# Mutating a nanobody against the lipoprotein YfgL

The binder covers a patch of strands and loops on YfgL, a lipoprotein of Enterobacteriaceae. Leucines, an isoleucine and prolines give this surface a nonpolar core, while aspartates and glutamates line its edges. The binder is a 126-residue nanobody that meets it mainly through three loops, CDR1, CDR2 and CDR3.

Target sequence: MLTAPALYNGSLVVGDSEGYLHWINPEDGRFVAQQKVDSSGFLTEPVVADGKLLIQAKDGTVYAITR

Starting binder: QVQLVESGGGLVQPGGSLRLSCAASGSISSINMRGWYRQAPGKQRELVAHITNSGRTNYADSVKGRFTISRDNAKNTVYLQMNSLKPEDTAVYYCNELALSGRDYGGRYYDVYLSWGQGTQVTVSS

Co-folded model of the target and the binder:
């Protein structure tokens, strides 16, 4: 299961139910990075604020990520 | 796979407006991003705007404040409202869709499908 996507610094970002963030180049569809962030998983759409990507895990933890 | 058809291009005077449409048909993924790109003669294709299935938007700096991307999910159509057009906006405009589907297990997690339209010409000339 994937979250709704967000755009951050030119990349499409989706989270999954296993706690990965998937970073995708929107022009060619290639994965740029796949990053394990959390062990509880993501269901909530990532949000961009203050130049950071914010995403909340199922356990309530909020991550602020820059790239 | 989805088929995309652009419409609404044409000839317009500087300062004018056009509204482009991009209708999608075929298989539809709930996780997608739709976008508009443009390519002028002798130049590389460049991003104009993106919109996600949740409605979040992003714009190239050169069009911010003049262009607006929107979507109508009931019609499966994305629009680009272009205001205050300039000669440098002259290009073939393409829409695209990047869609994700996949599995929650190990190995390959997700498939990415990228589809492009055939393009519509926009010409801004005095």
């Amino acid at each position: 299961m994937l979250t709704a996507p967000a755009l951050y610094n030119g990349s499409l970002v989706v989270g999954d139910s296993e706690g990965y963030l998937h970073w995708i180049n929107p022009e060619d569809g290639r994965f740029v990075a796949q990053q394990k962030v959390d062990s509880s998983g993501f269901l909530t759409e990532p949000v961009v604020a203050d130049g950071k990507l914010l995403i909340q895990a199922k356990d309530g933890t909020v991550y602020a990520i820059t790239r | 796979q989805v088929q995309l058809v652009e419409s609404g291009g044409g000839l317009v005077q500087p300062g004018g407006s056009l509204r482009l449409s991009c209708a999608a048909s075929g298989s539809i993924s709930s996780i997608n991003m739709r976008g508009w790109y443009r390519q002028a003669p002798g130049k590389q294709r460049e991003l104009v705007a993106h919109i996600t299935n949740s409605g979040r938007t992003n714009y190239a700096d050169s069009v911010k404040g003049r262009f607006t991307i929107s979507r109508d999910n009931a019609k499966n159509t994305v629009y680009l409202q272009m205001n205050s057009l300039k000669p440098e906006d002259t290009a073939v405009y393409y829409c695209n869709e990047l869609a994700l589907s996949g599995r929650d297990y190990g190995g390959r997690y997700y498939d990415v499908y990228l589809s492009w339209g055939q393009g519509t010409q926009v010409t801004v000339s005095s």

All structures and binding changes here come from computer predictions, not measurements. Residues are numbered sequentially along each chain, with no antibody numbering scheme. Every mutation is in the binder, and each mutant is made from, and compared with, the best design so far.

## Y110H/L114Y

Q: In CDR3, Y110 lies against target L2 and H22 and hydrogen-bonds to D16, while L114 rests on target D28. How does Y110H/L114Y compare with the starting design?

A: It is predicted to underperform, so the starting design stays. The mutant cannot be placed reliably on the target, leaving its contacts unknown. Histidine may cover L2 less well than tyrosine, but either mutation could be responsible.

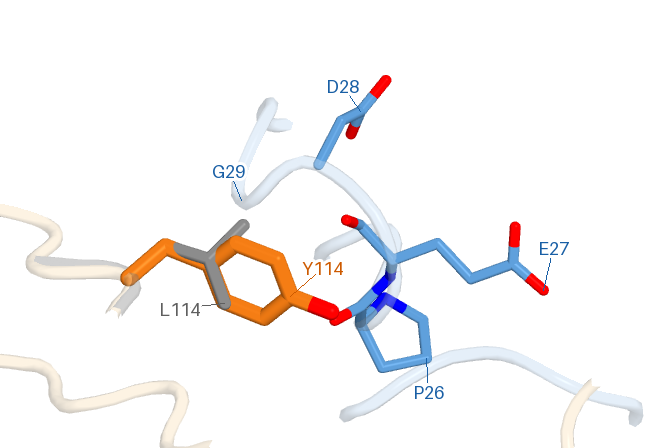
L114Y near target P26, E27, D28 and G29, with the mutant overlaid on the earlier pose, the old side chain gray, the new one orange and target residues blue. Throughout, dashed lines are the polar contacts of just the one model drawn; only those that persist from model to model count as bonds in the text.

## L100F/Y105K

Q: In CDR3, L100 contacts target L2 and I24, and Y105 grazes target E18. What is the predicted effect of L100F/Y105K on binding?

A: Positive. The gain is large, and this becomes the best design so far. F100 keeps both contacts and adds target L12 and V14, while K105 has no stable partner. Binder R103 gains salt bridges to target D16 and E18, though binder M33 and H50 leave target P26. The larger ring probably fills the nonpolar core better, although neither mutation is tried alone.

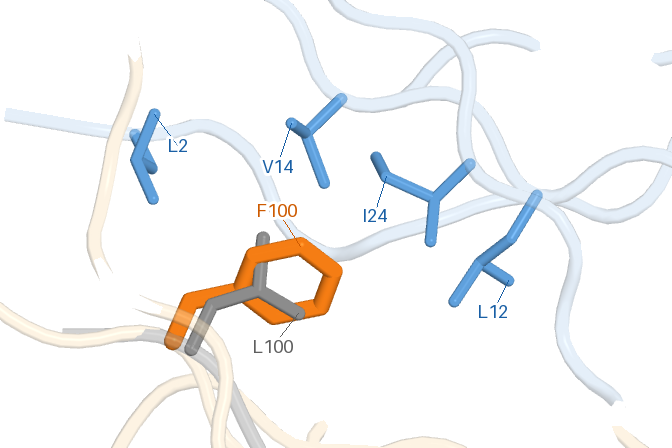
L100F among target L2, L12, V14 and I24.

## H50M/L98F

Q: H50 in CDR2 touches target L7, and L98 in CDR3 touches target P26. In what direction, if any, would H50M/L98F move predicted binding?

A: Downward, so neither is kept. M50 still meets L7, and F98 adds target L12 and G29. However, binder F100 trades target L12 for P5, and binder M33 loses target L7. A second ring may crowd its neighbors in the core.

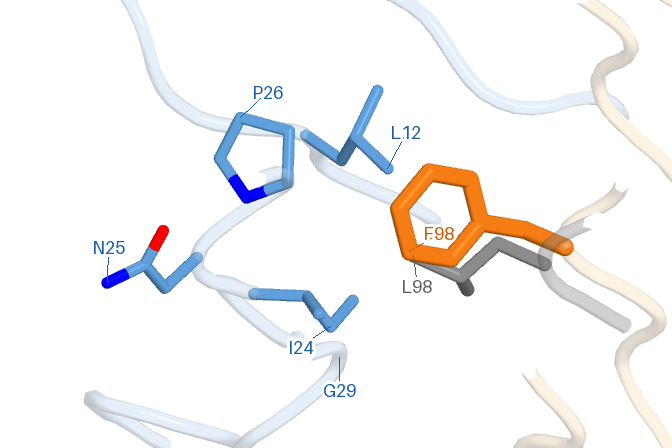
L98F with target L12, I24, N25, P26 and G29.

## R103Q/Y110G

Q: In CDR3, R103 forms salt bridges with target D16 and E18, and Y110 lies against target L2, D16 and H22. Should I expect R103Q/Y110G to leave binding intact, or change it?

A: Expect a large change for the worse; the pair is dropped. No dependable pose emerges. Glutamine lacks the charge for those salt bridges, and glycine removes the ring while loosening the loop, so both could contribute.

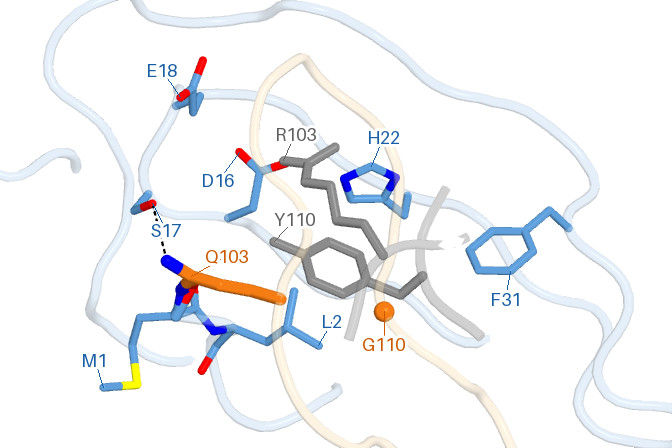
R103Q/Y110G near target M1, L2, D16, S17, E18, H22 and F31.

## Y109T/Y110F

Q: In CDR3, Y109 rests on target F31 and Q34, and Y110 on target L2, D16 and H22. Is binding lost with Y109T/Y110F?

A: Yes, predicted binding declines, and the mutant is set aside. F110 gives up D16 and gains target I24 and F31, but T109 holds no lasting contact. Binder R103 loses its salt bridges, and binder R108 its backbone hydrogen bond to target Q34. Removing the ring at 109 may leave this stretch of loop less well supported.

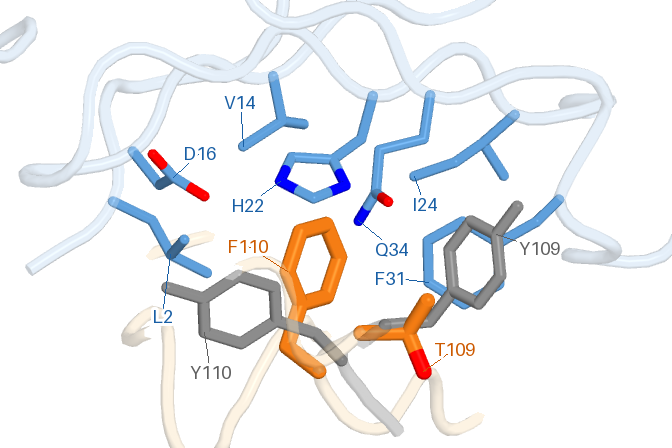
Y109T/Y110F with target L2, V14, D16, H22, I24, F31 and Q34.

## H50V/T52N

Q: In CDR2, H50 contacts target L7 and T52 contacts target P5. How does H50V/T52N compare with the best design so far?

A: It is predicted to outperform it, and both mutations carry forward. V50 only brushes L7. N52 stays against P5 and adds hydrogen bonds to its backbone and to target E45. Binder M33 moves from target L7 toward P5 and A6, and binder N53 reaches target A4. The asparagine amide plausibly suits this polar edge, though V50 may share the credit.

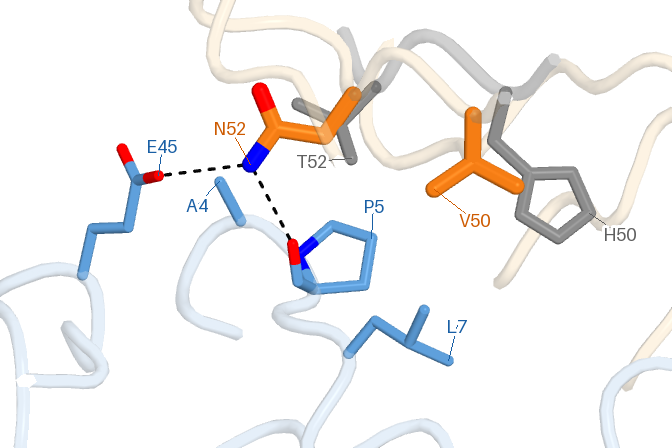
H50V/T52N with target A4, P5, L7 and E45.

## Y109S/Y110T

Q: In CDR3, Y109 still contacts target F31 and Q34, and Y110 target L2, D16 and H22. What is the predicted effect of Y109S/Y110T?

A: Negative. The drop is large, and both tyrosines stay. The mutant's position on the target is uncertain. Two small polar side chains probably cannot replace the broad surface of two rings.

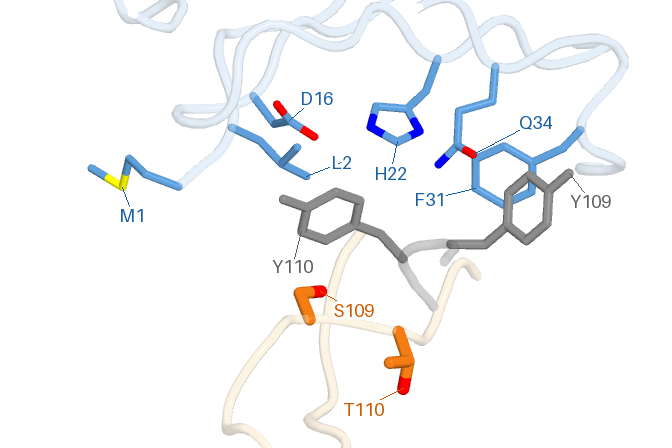
Y109S/Y110T overlaid on the earlier pose, near target M1, L2, D16, H22, F31 and Q34.

## R103N/L114H

Q: In CDR3, R103 now has no persistent target contact, and L114 rests on target D28. Which way, if any, would R103N/L114H move predicted binding?

A: Downward, so it is not kept. N103 also finds no partner, H114 adds a hydrogen bond to the backbone of D28, and binder R108 gains a salt bridge to target E18 and contact with Y20. These contacts do not explain the decline. Losing a positive charge near an acidic surface is one possibility.

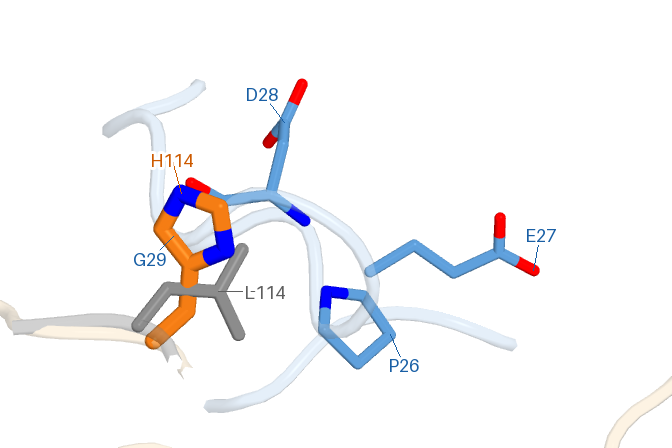
L114H beside target P26, E27, D28 and G29.

## K105Y/R108K

Q: In CDR3, K105 has no stable partner, and the backbone of R108 hydrogen-bonds to target Q34. Should I expect K105Y/R108K to change binding?

A: Expect it to stay about the same, so the best design so far stands. Y105 finds no partner either. K108 keeps the hydrogen bond, as suits an interaction made by the backbone.

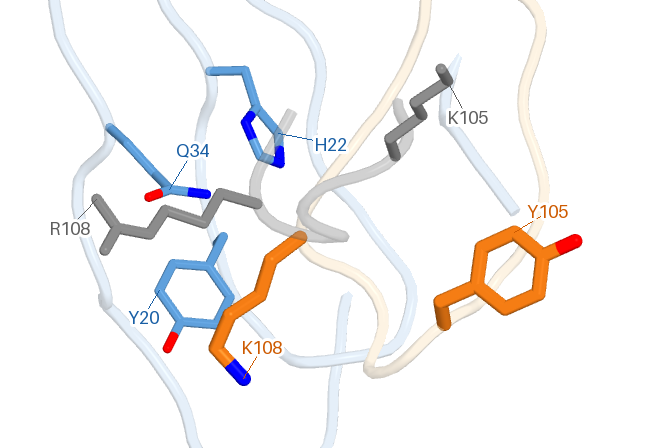
K105Y/R108K near target Y20, H22 and Q34.

## K105Y/Y110F

Q: In CDR3, K105 makes no lasting contact, while Y110 lies against target L2, D16 and H22. Is binding lost with K105Y/Y110F?

A: No, predicted binding improves, and both mutations carry forward. Y105 remains unengaged. F110 leaves D16 and contacts target L2, H22, I24 and F31, while the backbone of binder G106 gains hydrogen bonding to target S17. Without the hydroxyl, the ring may settle better among nonpolar neighbors. Y110F is the likelier cause, since K105Y made little difference alongside R108K. That also casts suspicion on Y109T in the earlier Y109T/Y110F mutant, though its background differed.

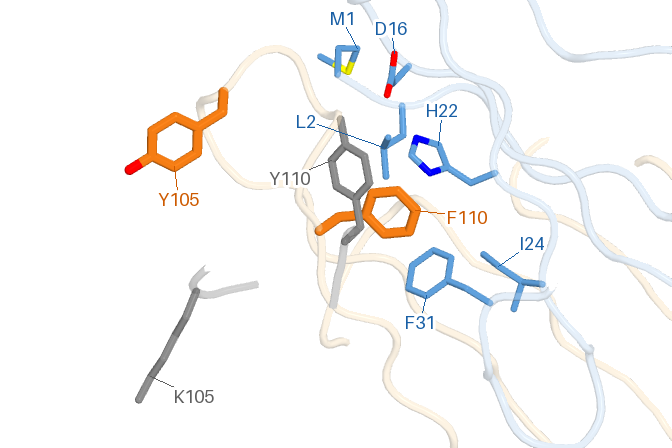
K105Y/Y110F near target M1, L2, D16, H22, I24 and F31.

## S54N/R108K

Q: S54 in CDR2 hydrogen-bonds to target E45, and R108 in CDR3 now lies against target E18 and Y20. How does S54N/R108K compare with the best design so far?

A: It is predicted to roughly match it and is not adopted. N54 preserves the bond to E45, so either donor seems to serve. K108 only skims target H22 and Q34, and binder G106 loses a hydrogen bond to target S17, apparently at little cost.

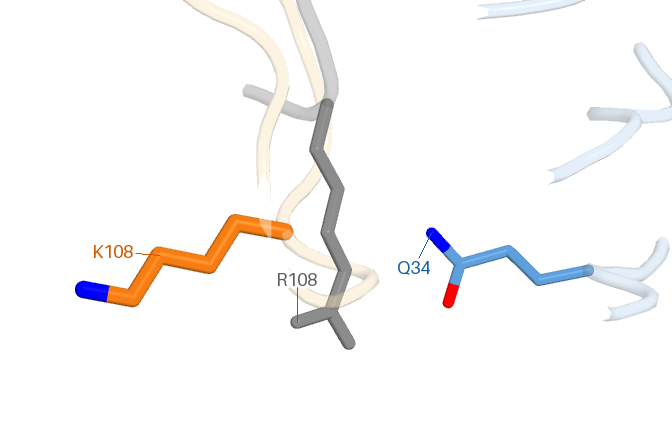
R108K near target Q34, with the old binder overlaid on the new pose.

## F100E/G106N

Q: In CDR3, F100 sits against target P5, V14 and I24, and the backbone of G106 hydrogen-bonds to target S17. What is the predicted effect of F100E/G106N?

A: Negative. The loss is large, no trustworthy pose is found, and the pair is discarded. Glutamate would put a charge into the nonpolar core, which is usually costly. Asparagine may also disturb a backbone shape that glycine allows.

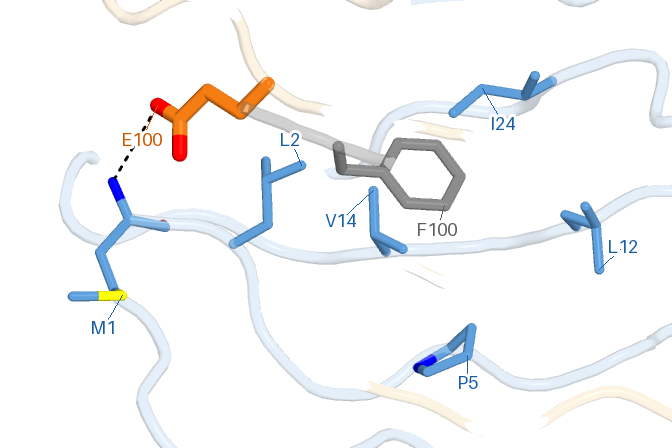
F100E near target M1, L2, P5, L12, V14 and I24.

## S101Q/R108K

Q: In CDR3, S101 has no regular target contact, and R108 touches target E18 and Y20. In what direction, if any, would S101Q/R108K move predicted binding?

A: It essentially stays put, as does the best design so far. Q101 gains no partner, and K108 merely grazes target Q34. The contacts of the arginine therefore seem dispensable.

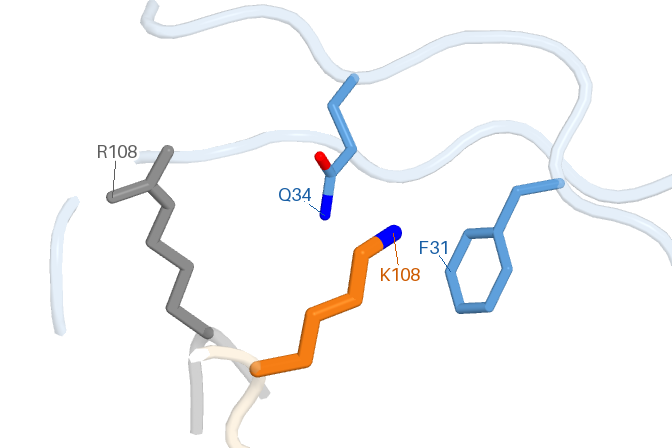
R108K near target F31 and Q34, with the old binder overlaid on the new pose.

## N32M/N53D

Q: N32 in CDR1 brushes target P5, and N53 in CDR2 rests on target A4. Should I expect N32M/N53D to leave binding intact, or change it?

A: Expect a change for the worse, so both asparagines remain. The new residues make the same contacts as the old, which leaves the result unexplained. Aspartate may be unwelcome in a loop that faces target E45.

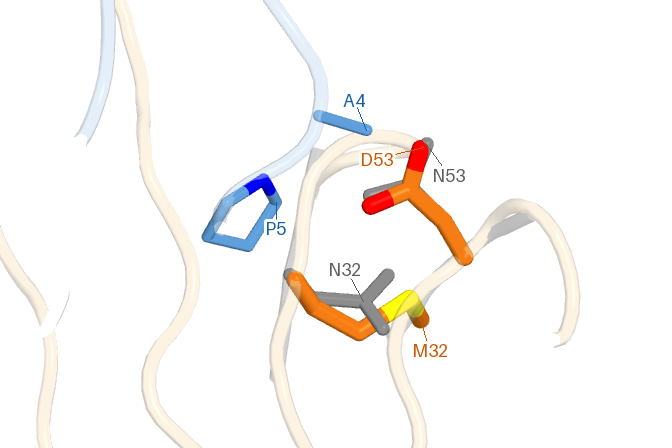
N32M/N53D beside target A4 and P5.

## M33W/F100T

Q: M33 in CDR1 contacts target P5, A6 and L12, and F100 in CDR3 contacts target P5, V14 and I24. Is binding lost with M33W/F100T?

A: Yes, predicted binding falls sharply, and the mutant is dropped. The whole pose shifts. W33 lies along target T3, A4 and P5, hydrogen-bonding to the backbone of T3, while T100 reaches only target L2. Binder N52 loses its hold on P5. Threonine probably underfills the core, and the bulky tryptophan may push the binder aside.

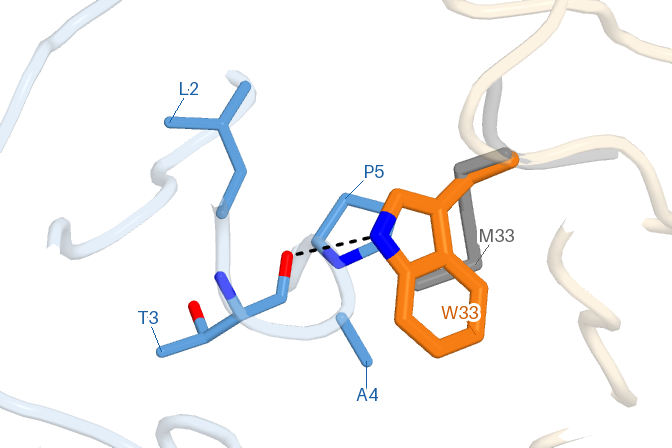
M33W with target L2, T3, A4 and P5, with the old binder overlaid on the new pose.

## N52R/G107N

Q: N52 in CDR2 hydrogen-bonds to target E45 and the backbone of P5, while G107 in CDR3 skims target M1, L2, D16 and S17. How does N52R/G107N compare with the best design so far?

A: It is predicted to underperform by a wide margin and is not kept. Its placement is unreliable. Arginine could pair with E45 in principle but may be too long for this spot, and position 107 may lack room for a side chain.

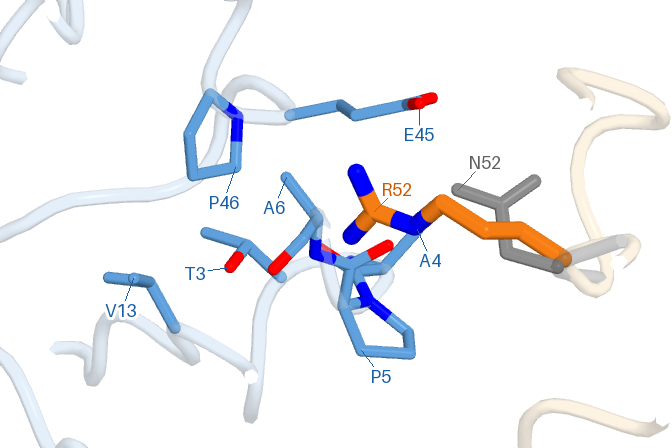
N52R overlaid on the earlier pose, near target T3, A4, P5, A6, V13, E45 and P46.

## The resulting design

The best design overall is the K105Y/Y110F mutant. It differs from the start by H50V/T52N/L100F/Y110F, since position 105 has returned to tyrosine. Its interface is modelled with confidence, and it is predicted to bind far better than the starting design.

Final binder: QVQLVESGGGLVQPGGSLRLSCAASGSISSINMRGWYRQAPGKQRELVAVINNSGRTNYADSVKGRFTISRDNAKNTVYLQMNSLKPEDTAVYYCNELAFSGRDYGGRYFDVYLSWGQGTQVTVSS

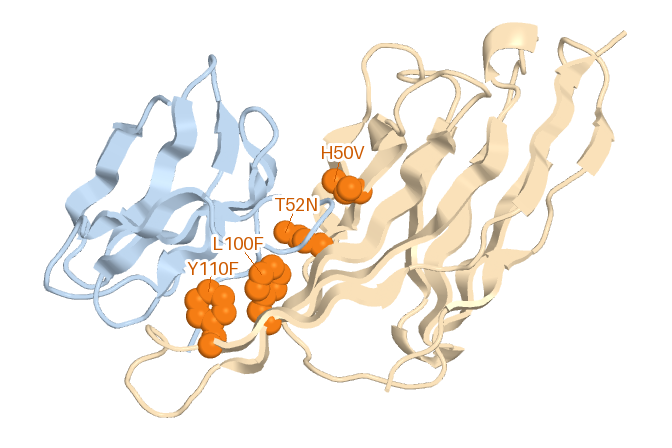
The whole final complex, with the target pale blue, the binder pale orange and side chains that differ from the start as orange spheres.

## What this target wants from a binder

The predictions favor large nonpolar rings over the target's core: binder F100 against P5, V14 and I24, and binder F110 against L2, H22, I24 and F31. Flexible or aliphatic side chains, binder M33 and L98, complete the cover over target L12. Keeping the aromatic Y109 also appears helpful.

At the edges, they favor hydrogen-bond donors and positive charge. Binder N52, S54 and R56 gather around target E45, with N52 also bonding to the backbone of P5, while the backbone of binder G106 engages target S17. Binder positions 101, 105 and 108 seem tolerant of the changes tried, and 54 accepts asparagine.

The predictions disfavor mutants with small or polar residues at binder 100, 109 or 110, extra bulk at 33 or 98, arginine at 52, or asparagine replacing the glycines at 106 and 107. Mutants that remove R103, replace L114 or add an acid at 53 also fare worse. Because every mutation comes paired with another, these preferences for single positions remain inferences.